The target was a bacterial DUF2442 domain-containing protein.

Target sequence: MYWDVKVVRPQPDYTLYVELENGQKGLFDMKPYLDHGIFRELRDTAYFARVDILFGAVTWPNGQDVAPETLLAELKQPA

Starting antibody Fv, numbered sequentially along each chain: VH: EVQLLESGGGLVQPGGSLRLSCAASGFTFSDYYMAWVRQAPGKGLEWVSLLSRKGDSAYYADSVKGRFTISRDNSKNTLFLQMNRLRVEDTAVYFCVRRFHLLSGTLELWGRGTLVTVSS VL: DIQMTQSPSTLSASVGDRVTMTCRASQTILKSLAWYQQKPGKAPKLLIYQASNLQSGIPSRFSGSGSGTEFTLTISSLQPDDVATYYCQQALGPRTFGLGTKVEIK

Co-folded model of the target and the binder:
Amino acid sequence: MYWDVKVVRPQPDYTLYVELENGQKGLFDMKPYLDHGIFRELRDTAYFARVDILFGAVTWPNGQDVAPETLLAELKQPA
Amino acid sequence: EVQLLESGGGLVQPGGSLRLSCAASGFTFSDYYMAWVRQAPGKGLEWVSLLSRKGDSAYYADSVKGRFTISRDNSKNTLFLQMNRLRVEDTAVYFCVRRFHLLSGTLELWGRGTLVTVSS
Amino acid sequence: DIQMTQSPSTLSASVGDRVTMTCRASQTILKSLAWYQQKPGKAPKLLIYQASNLQSGIPSRFSGSGSGTEFTLTISSLQPDDVATYYCQQALGPRTFGLGTKVEIK
Repeated sequence: MYWDVKVVRPQPDYTLYVELENGQKGLFDMKPYLDHGIFRELRDTAYFARVDILFGAVTWPNGQDVAPETLLAELKQPA
Repeated sequence: EVQLLESGGGLVQPGGSLRLSCAASGFTFSDYYMAWVRQAPGKGLEWVSLLSRKGDSAYYADSVKGRFTISRDNSKNTLFLQMNRLRVEDTAVYFCVRRFHLLSGTLELWGRGTLVTVSS
Repeated sequence: DIQMTQSPSTLSASVGDRVTMTCRASQTILKSLAWYQQKPGKAPKLLIYQASNLQSGIPSRFSGSGSGTEFTLTISSLQPDDVATYYCQQALGPRTFGLGTKVEIK
């Protein structure tokens, strides 16, 4: 899909750098989600760094994921 | 009470158009991504469309792309699906669905559905 | 696309029985799986999200397990109110549903 994630890199302060297959690039801030359910585990910065891509979606080993449409709609251009 | 209530279904000939509405109540509608999912009679569930919180990013299944348009009016707590060039295979119950608030693609709250029948 | 295969297609059991049904993804989806209950003439209702988390308001006799490609929904003691079709859904990419397992009382 055109919203598939091509590159994800963990950044300081719980931010992800993301590049999409459609050429869009930006930062996605995970901080608003860190108090909710399974996303609390991401507060551990060593675990946060284990972010990966599976079938075009951002994932972590214990099953946390970010819906691709959320990334596409809410990416912010780098400052 | 948290509710989603679909309307606008009915009988239409192939090539016709219909507009579905979904009235939302009991929650802050503008905080949620919304979706349409359909179920043909006696069949399983098929995702149709998804719309961002502000209504500025829309996503469609390949089977409806170019024919259906999803939209919302956050001031009226209403989701819409404009269906054009309808085909017999579009016959289904159409559900309005609220996506899970967290980042997951899980579909949390479902309306009761509205039946669309495309037949000559 | 990720294919979701549910088994069995139909399951008959007695009230009080432990009931288990499975969902298999064609590729790993980690824990990005939801389970839905749909009673005849009604809308689907979310039971389980992220493979094993019970949705608020759902009876504790429902539980989910699994990760990767193999997932299980269990009803610890089947009740008459549990007669329904159960669907799994992968939530990782494009939303793909299984074809359902119909649960009946014998």

All structures here were computed, and every change in binding reflects a prediction model's view of the interface rather than a measurement.

The first step paired heavy-chain S57V with light-chain G93R. Ser57 in CDR-H2 only grazed the target's Ala73, and Gly93 in CDR-L3 had no lasting contact. The change seemed to help predicted binding, so this design became the reference, the one that later steps built on and were judged against. Val57 lay against the target's Leu72 and Ala73, while Arg93 formed a salt bridge with its Asp4 and leaned on Pro68. Either the nonpolar contact or the charge pair could have been responsible.

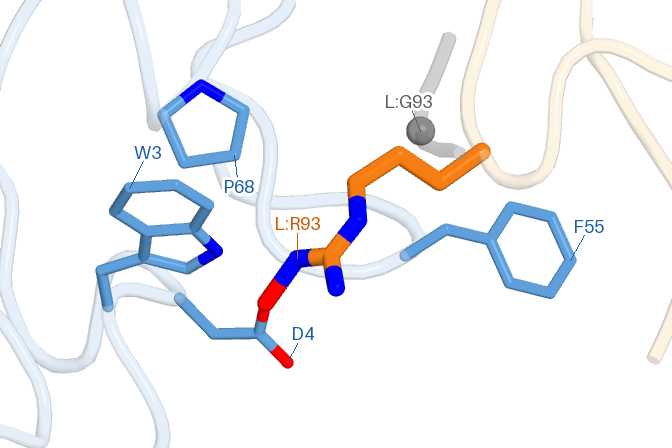
Light-chain G93R near the target's Trp3, Asp4, Phe55 and Pro68, with the old residue in gray, the new in orange and the target's in blue. The close-ups each come from a single predicted structure, whose polar contacts are dashed; the text goes by what most predictions agree on, which may be fewer bonds.

Next came heavy-chain S52Y, at a CDR-H2 serine that just brushed the target's Ala73. This binder was predicted to bind more weakly than the reference and was set aside. Its placement on the target was too uncertain for contacts to explain the loss.

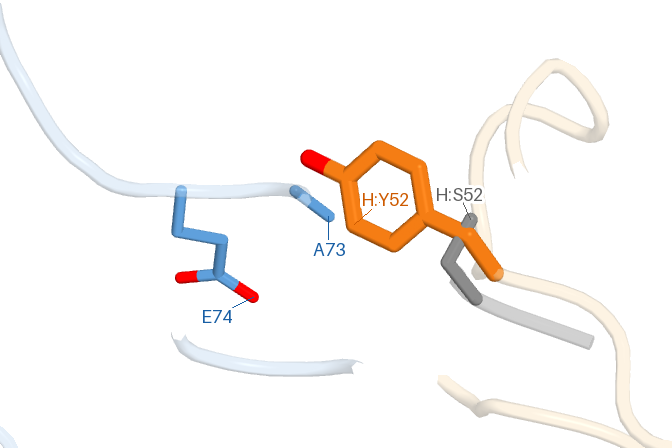
Heavy-chain S52Y with the target's Ala73 and Glu74.

Heavy-chain Y33N replaced a CDR-H1 tyrosine that rested on the target's Thr70 and hydrogen-bonded to Glu74. Predicted affinity went up, and the swap was kept. Asn33 sat against the target's Glu69 and hydrogen-bonded to Thr70, which lost its bond to heavy-chain Arg99. Elsewhere, heavy-chain Trp47, Ser52 and Tyr59 gained contact with the target's Trp3, Glu69 and Tyr2, respectively. The smaller side chain probably let this face of the antibody settle closer.

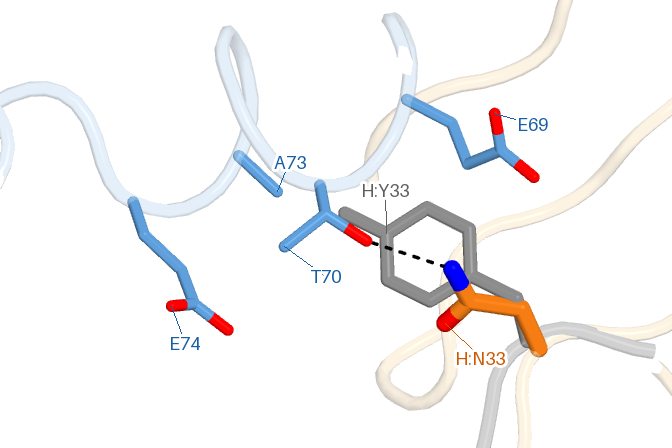
Heavy-chain Y33N with the target's Glu69, Thr70, Ala73 and Glu74.

The following step combined heavy-chain Y59L/F100L/S104I. Tyr59 in CDR-H2 touched the target's Tyr2, Trp3, Pro68 and Glu69 and hydrogen-bonded to the Pro68 backbone. In CDR-H3, Phe100 had no regular partner and Ser104 skimmed the target's Asp65 and Ala67. The result was a stronger predicted hit and became the reference. Leu59 held on to Trp3, Pro68 and Glu69 without the hydrogen bond, Leu100 stayed clear, and Ile104 reached the target's Ile38 and Phe39. Covering that hydrophobic pair plausibly helped, though the swaps were not separated.

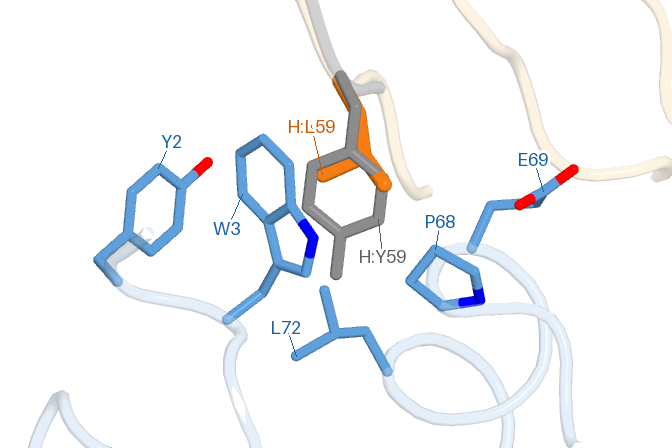
Heavy-chain Y59L with the target's Tyr2, Trp3, Pro68, Glu69 and Leu72.

Heavy-chain L50Y altered a CDR-H2 leucine lying against the target's Glu69. The change seemed to hurt predicted binding badly and was dropped. Tyr50 touched the same glutamate, so the contacts offered no explanation, although the ring may have been too bulky there.

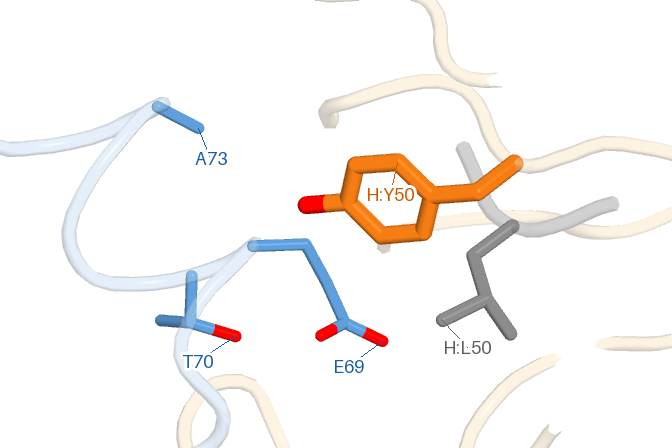
Heavy-chain L50Y with the target's Glu69, Thr70 and Ala73.

Heavy-chain V57I/L59Y then went in with light-chain R93P. Val57 touched the target's Glu69, Leu72 and Ala73, and Leu59 its Trp3, Pro68 and Glu69. Arg93 paired with the target's Asp4 and met Phe55, hydrogen-bonding to its backbone. This binder was expected to bind more weakly than the reference. Ile57 kept the valine's partners, but Tyr59 shifted to the target's Met1 and Trp3, and heavy-chain Asn33 lost Glu69. Pro93 lay on the target's Ala57 and Pro68 and could supply neither charge nor hydrogen bond. Any of these losses might have mattered.

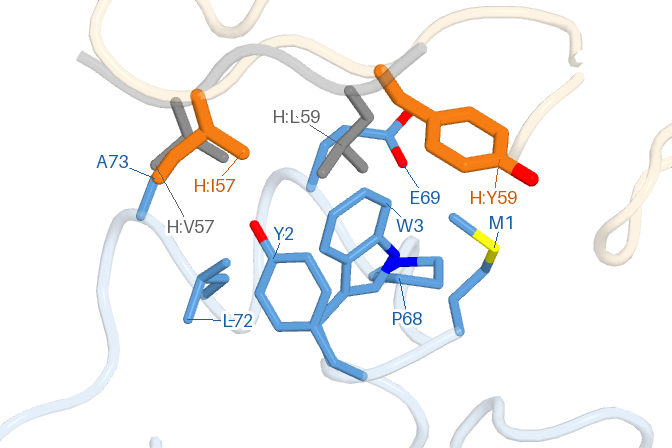
Heavy-chain V57I/L59Y with the target's Met1, Trp3, Pro68, Glu69, Leu72 and Ala73.

Another step joined heavy-chain D56S to light-chain S32K/R95Y. Asp56 hardly reached the target's Ala73, Ser32 in CDR-L1 brushed its Gly63 and Asp65, and Arg95 in CDR-L3 touched its Met1. Predicted affinity stayed about the same, and the reference stood. Ser56 remained peripheral, Tyr95 found no stable partner, and Lys32 met the target's Thr59 and formed a salt bridge with Asp65. Light-chain Leu92 lost Asp65, however, so gains and losses may have cancelled.

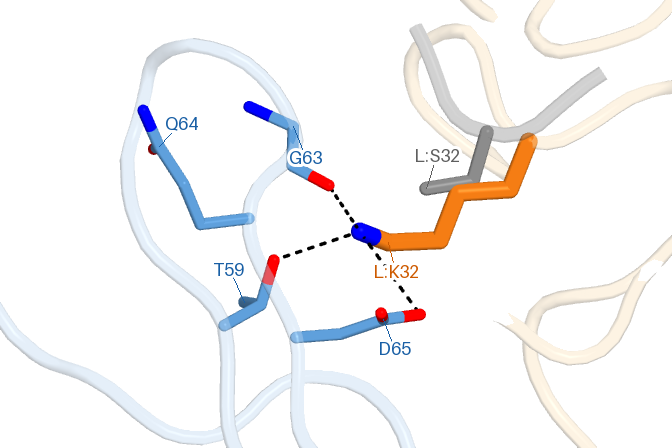
Light-chain S32K with the target's Thr59, Gly63, Gln64 and Asp65.

Light-chain L92F changed a CDR-L3 leucine resting on the target's Leu54 and Asp65. It gave a weaker predicted hit than the reference. Phe92 kept both partners and added the target's Phe55, Ala57 and Thr59, while light-chain Arg95 moved from the target's Met1 to Glu69. Broader contact did not mean a better fit, and the reason was not evident.

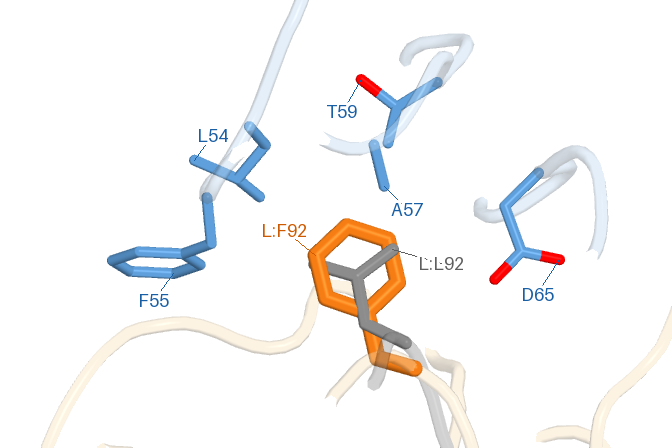
Light-chain L92F with the target's Leu54, Phe55, Ala57, Thr59 and Asp65.

Heavy-chain L103Y fell in CDR-H3, where the leucine nestled among the target's Tyr33, Phe39, Val66 and Thr70 and made a backbone-to-backbone hydrogen bond with Ala67. The change seemed to hurt predicted binding. Tyr103 touched only the target's Ile38 and Phe39, and the backbone bond was gone. The ring probably could not fit the leucine's niche and displaced the loop.

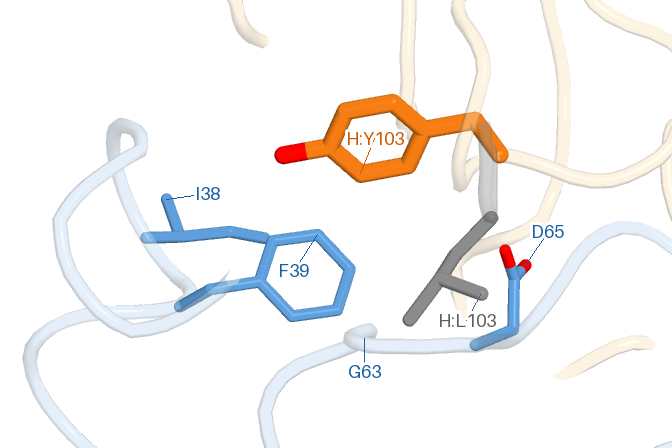
Heavy-chain L103Y with the target's Ile38, Phe39, Gly63 and Asp65, the old binder laid onto the new pose.

That swap was also tried within heavy-chain L103Y/I104V, replacing both the nestled leucine and the isoleucine on the target's Ile38 and Phe39. This binder was predicted to bind far more weakly than the reference. Tyr103 only skimmed the target, and Val104 left the hydrophobic pair, making a backbone hydrogen bond to the target's Asp65 instead. The larger drop than with L103Y alone suggested that Ile104 had been cushioning the loss.

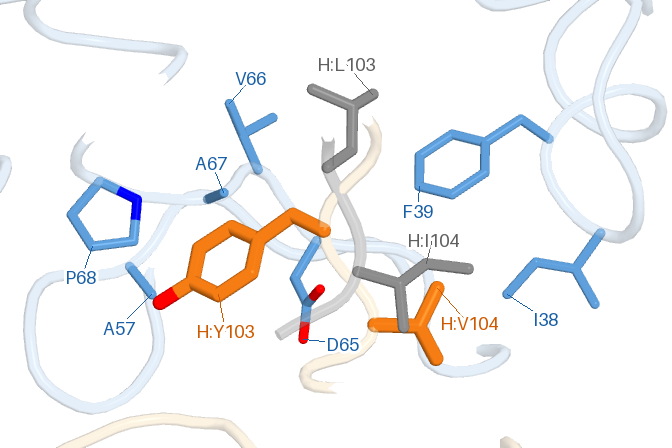
Heavy-chain L103Y/I104V with the target's Ile38, Phe39, Asp65, Val66 and Ala67.

Heavy-chain L59W was made on its own, at the leucine touching the target's Trp3, Pro68 and Glu69. Predicted affinity went down. Like the earlier tyrosine, Trp59 contacted the target's Met1 and Trp3 and gave up Pro68 and Glu69, and heavy-chain Asn33 again lost its seat against Glu69. A large ring here seemed to draw the binder away from that helix.

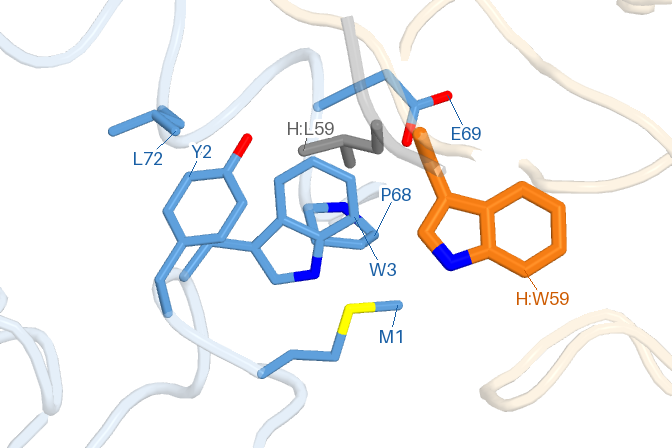
Heavy-chain L59W with the target's Met1, Tyr2, Trp3, Pro68 and Glu69.

Heavy-chain L103F was combined with light-chain K31R, exchanging the leucine beside the target's Tyr33, Phe39 and Val66 and a CDR-L1 lysine that grazed its Asn62. The pair gave a much weaker predicted hit. Arg31 was as marginal as the lysine, while Phe103 moved to the target's Ile38 and Phe39 and lost the Ala67 backbone bond. This echoed the tyrosine and pointed to the ring, rather than the hydroxyl, as the likely problem.

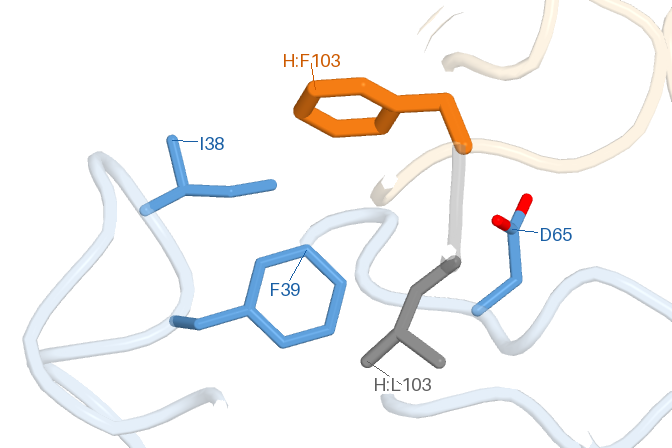
Heavy-chain L103F with the target's Ile38, Phe39 and Asp65, the old binder laid onto the new pose.

Heavy-chain L59Q came next, with light-chain L92R/R95K. Leu59 lay on the target's Trp3, Pro68 and Glu69, Leu92 on its Leu54 and Asp65, and Arg95 on its Met1. The change seemed to weaken predicted binding. Gln59 retained only Trp3, and Lys95 had no consistent contact. Arg92 formed a salt bridge with Asp65 and hydrogen-bonded to the target's Thr59 and Leu54 backbone. These polar bonds apparently did not make up for what the swaps gave away.

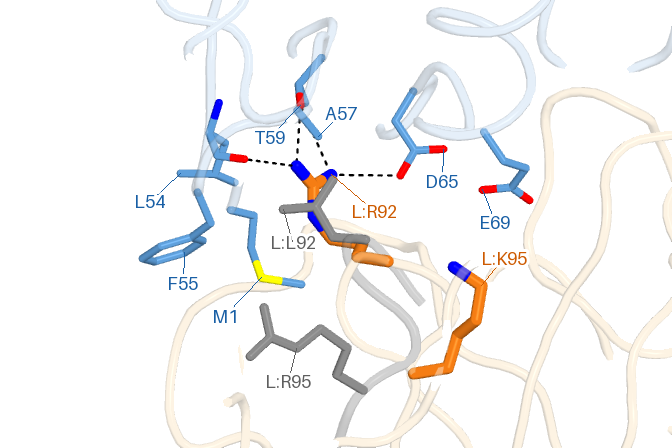
Light-chain L92R/R95K with the target's Met1, Leu54, Thr59, Asp65 and Glu69.

Heavy-chain S52T/I104L was then paired with light-chain R93N. Ser52 touched the target's Glu69, Ile104 its Ile38 and Phe39, and Arg93 its Asp4 and Phe55. This binder was expected to bind about as strongly as the reference and was not adopted. Thr52 added the target's Ala73, and Leu104 kept only Phe39. Asn93 hydrogen-bonded to the target's Trp3, Asp4 and Phe55 backbone, hinting that a neutral hydrogen-bond donor could stand in for the charge.

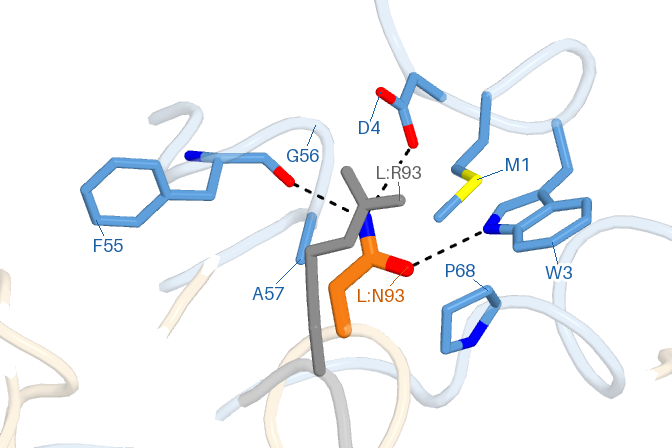
Light-chain R93N with the target's Trp3, Asp4 and Phe55.

Light-chain L92R was also tested alone, again removing the leucine from the target's Leu54 and Asp65. Predicted affinity fell. Arg92 made the same polar bonds as before, but light-chain Ile2 lost the target's Phe55. With phenylalanine also unfavorable, the position seemed to prefer a compact aliphatic side chain.

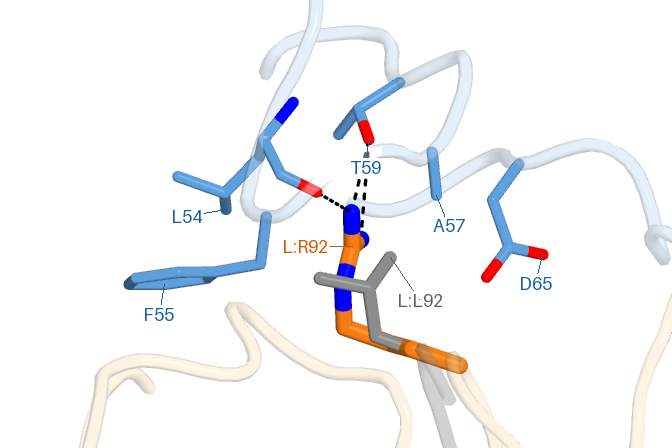
Light-chain L92R with the target's Leu54, Phe55, Thr59 and Asp65.

Heavy-chain L102P went in with light-chain S32R. Leu102 in CDR-H3 leaned on the target's Tyr33 and made a backbone hydrogen bond to Thr70, while Ser32 brushed its Gly63 and Asp65. The predicted hit was comparable to the reference, which was retained. Pro102 preserved both interactions. Arg32 formed a salt bridge with Asp65 and hydrogen-bonded to the target's Thr59 and Gln64 backbone. As with lysine, light-chain Leu92 lost Asp65, so the new contacts may simply have replaced an old one.

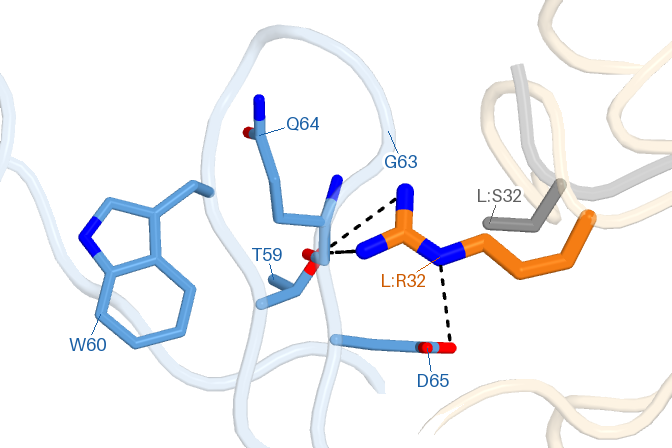
Light-chain S32R with the target's Thr59, Gly63, Gln64 and Asp65.

Heavy-chain L59V was joined to light-chain S32D, changing the leucine on the target's Trp3, Pro68 and Glu69 and the serine near its Asp65. The change seemed to hurt predicted binding severely. The shorter Val59 reached only Trp3, and Asp32 brought a negative charge close to Asp65. Lost contact and repulsion could both have contributed.

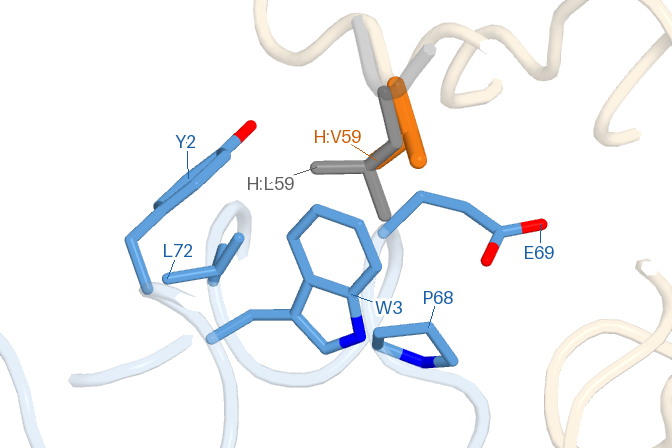
Heavy-chain L59V with the target's Tyr2, Trp3, Pro68, Glu69 and Leu72.

Heavy-chain S52Y was then revisited, with the serine now lying against the target's Glu69. This binder was predicted to bind more strongly than the reference and replaced it. Tyr52 stretched along the target's Glu69, Thr70, Ala73 and Glu74 and hydrogen-bonded to Glu74, which lost its salt bridge with heavy-chain Arg53. When this swap was first tried, heavy-chain Tyr33 still occupied Thr70 and Glu74. Y33N had probably freed the space, although other swaps had accumulated too.

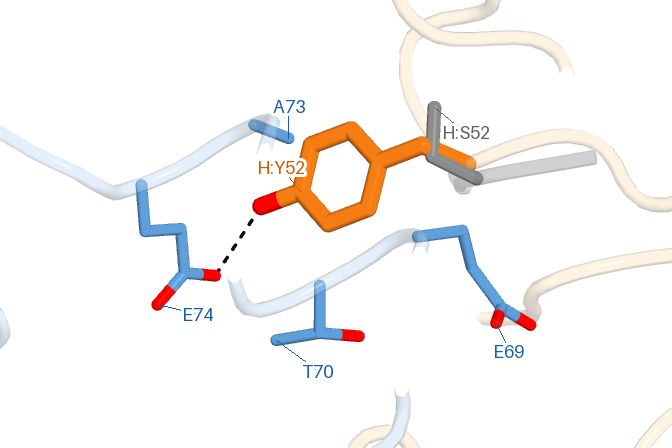
Heavy-chain S52Y with the target's Glu69, Thr70, Ala73 and Glu74.

That design was the best of the run, with a confidently modelled interface and far stronger predicted binding than the start. It carried heavy-chain Y33N/S52Y/S57V/Y59L/F100L/S104I and light-chain G93R.

Final sequence: VH: EVQLLESGGGLVQPGGSLRLSCAASGFTFSDYNMAWVRQAPGKGLEWVSLLYRKGDVALYADSVKGRFTISRDNSKNTLFLQMNRLRVEDTAVYFCVRRLHLLIGTLELWGRGTLVTVSS VL: DIQMTQSPSTLSASVGDRVTMTCRASQTILKSLAWYQQKPGKAPKLLIYQASNLQSGIPSRFSGSGSGTEFTLTISSLQPDDVATYYCQQALRPRTFGLGTKVEIK

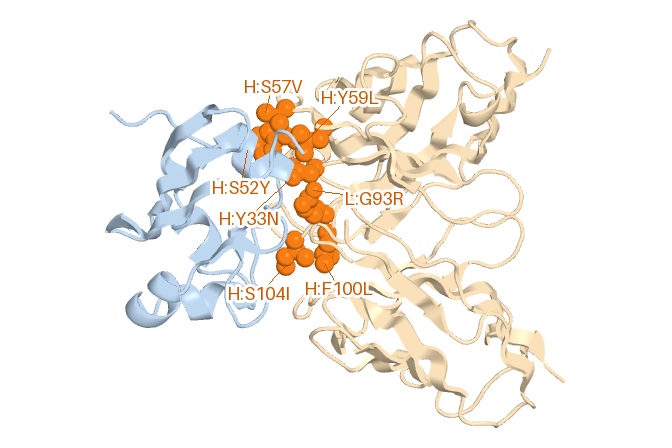
The final complex, with the target in pale blue, the binder in pale orange and the side chains that differ from the start as orange spheres.

Overall, the predictions favored a close fit along the target's helical stretch from Pro68 to Glu74. On the heavy chain, that meant a small polar Asn33 bonding to Glu69 and Thr70, Arg99 pairing with Glu69, and Tyr52 reaching Glu74, the last favored only in the later design carrying Asn33. Aliphatic side chains at heavy-chain 50, 57 and 59 completed that face, with Leu59 bridging to the target's Trp3. The target's hydrophobic patch around Tyr33, Phe39 and Val66 favored heavy-chain Leu103, with its backbone bond to Ala67, and an aliphatic neighbor such as Ile104. On the light chain, the preference was for Leu92 against the target's Leu54 and a hydrogen-bond donor such as Arg93 toward its Asp4 and Phe55.

The predictions argued against aromatic rings at heavy-chain 50, 59 and 103, and against phenylalanine or arginine at light-chain 92. On evidence from combined swaps only, they also disfavored valine or glutamine at heavy-chain 59, proline at light-chain 93 and an acid at light-chain 32. Extra salt bridges to the target's Asp65 brought no predicted gain in any design that added one.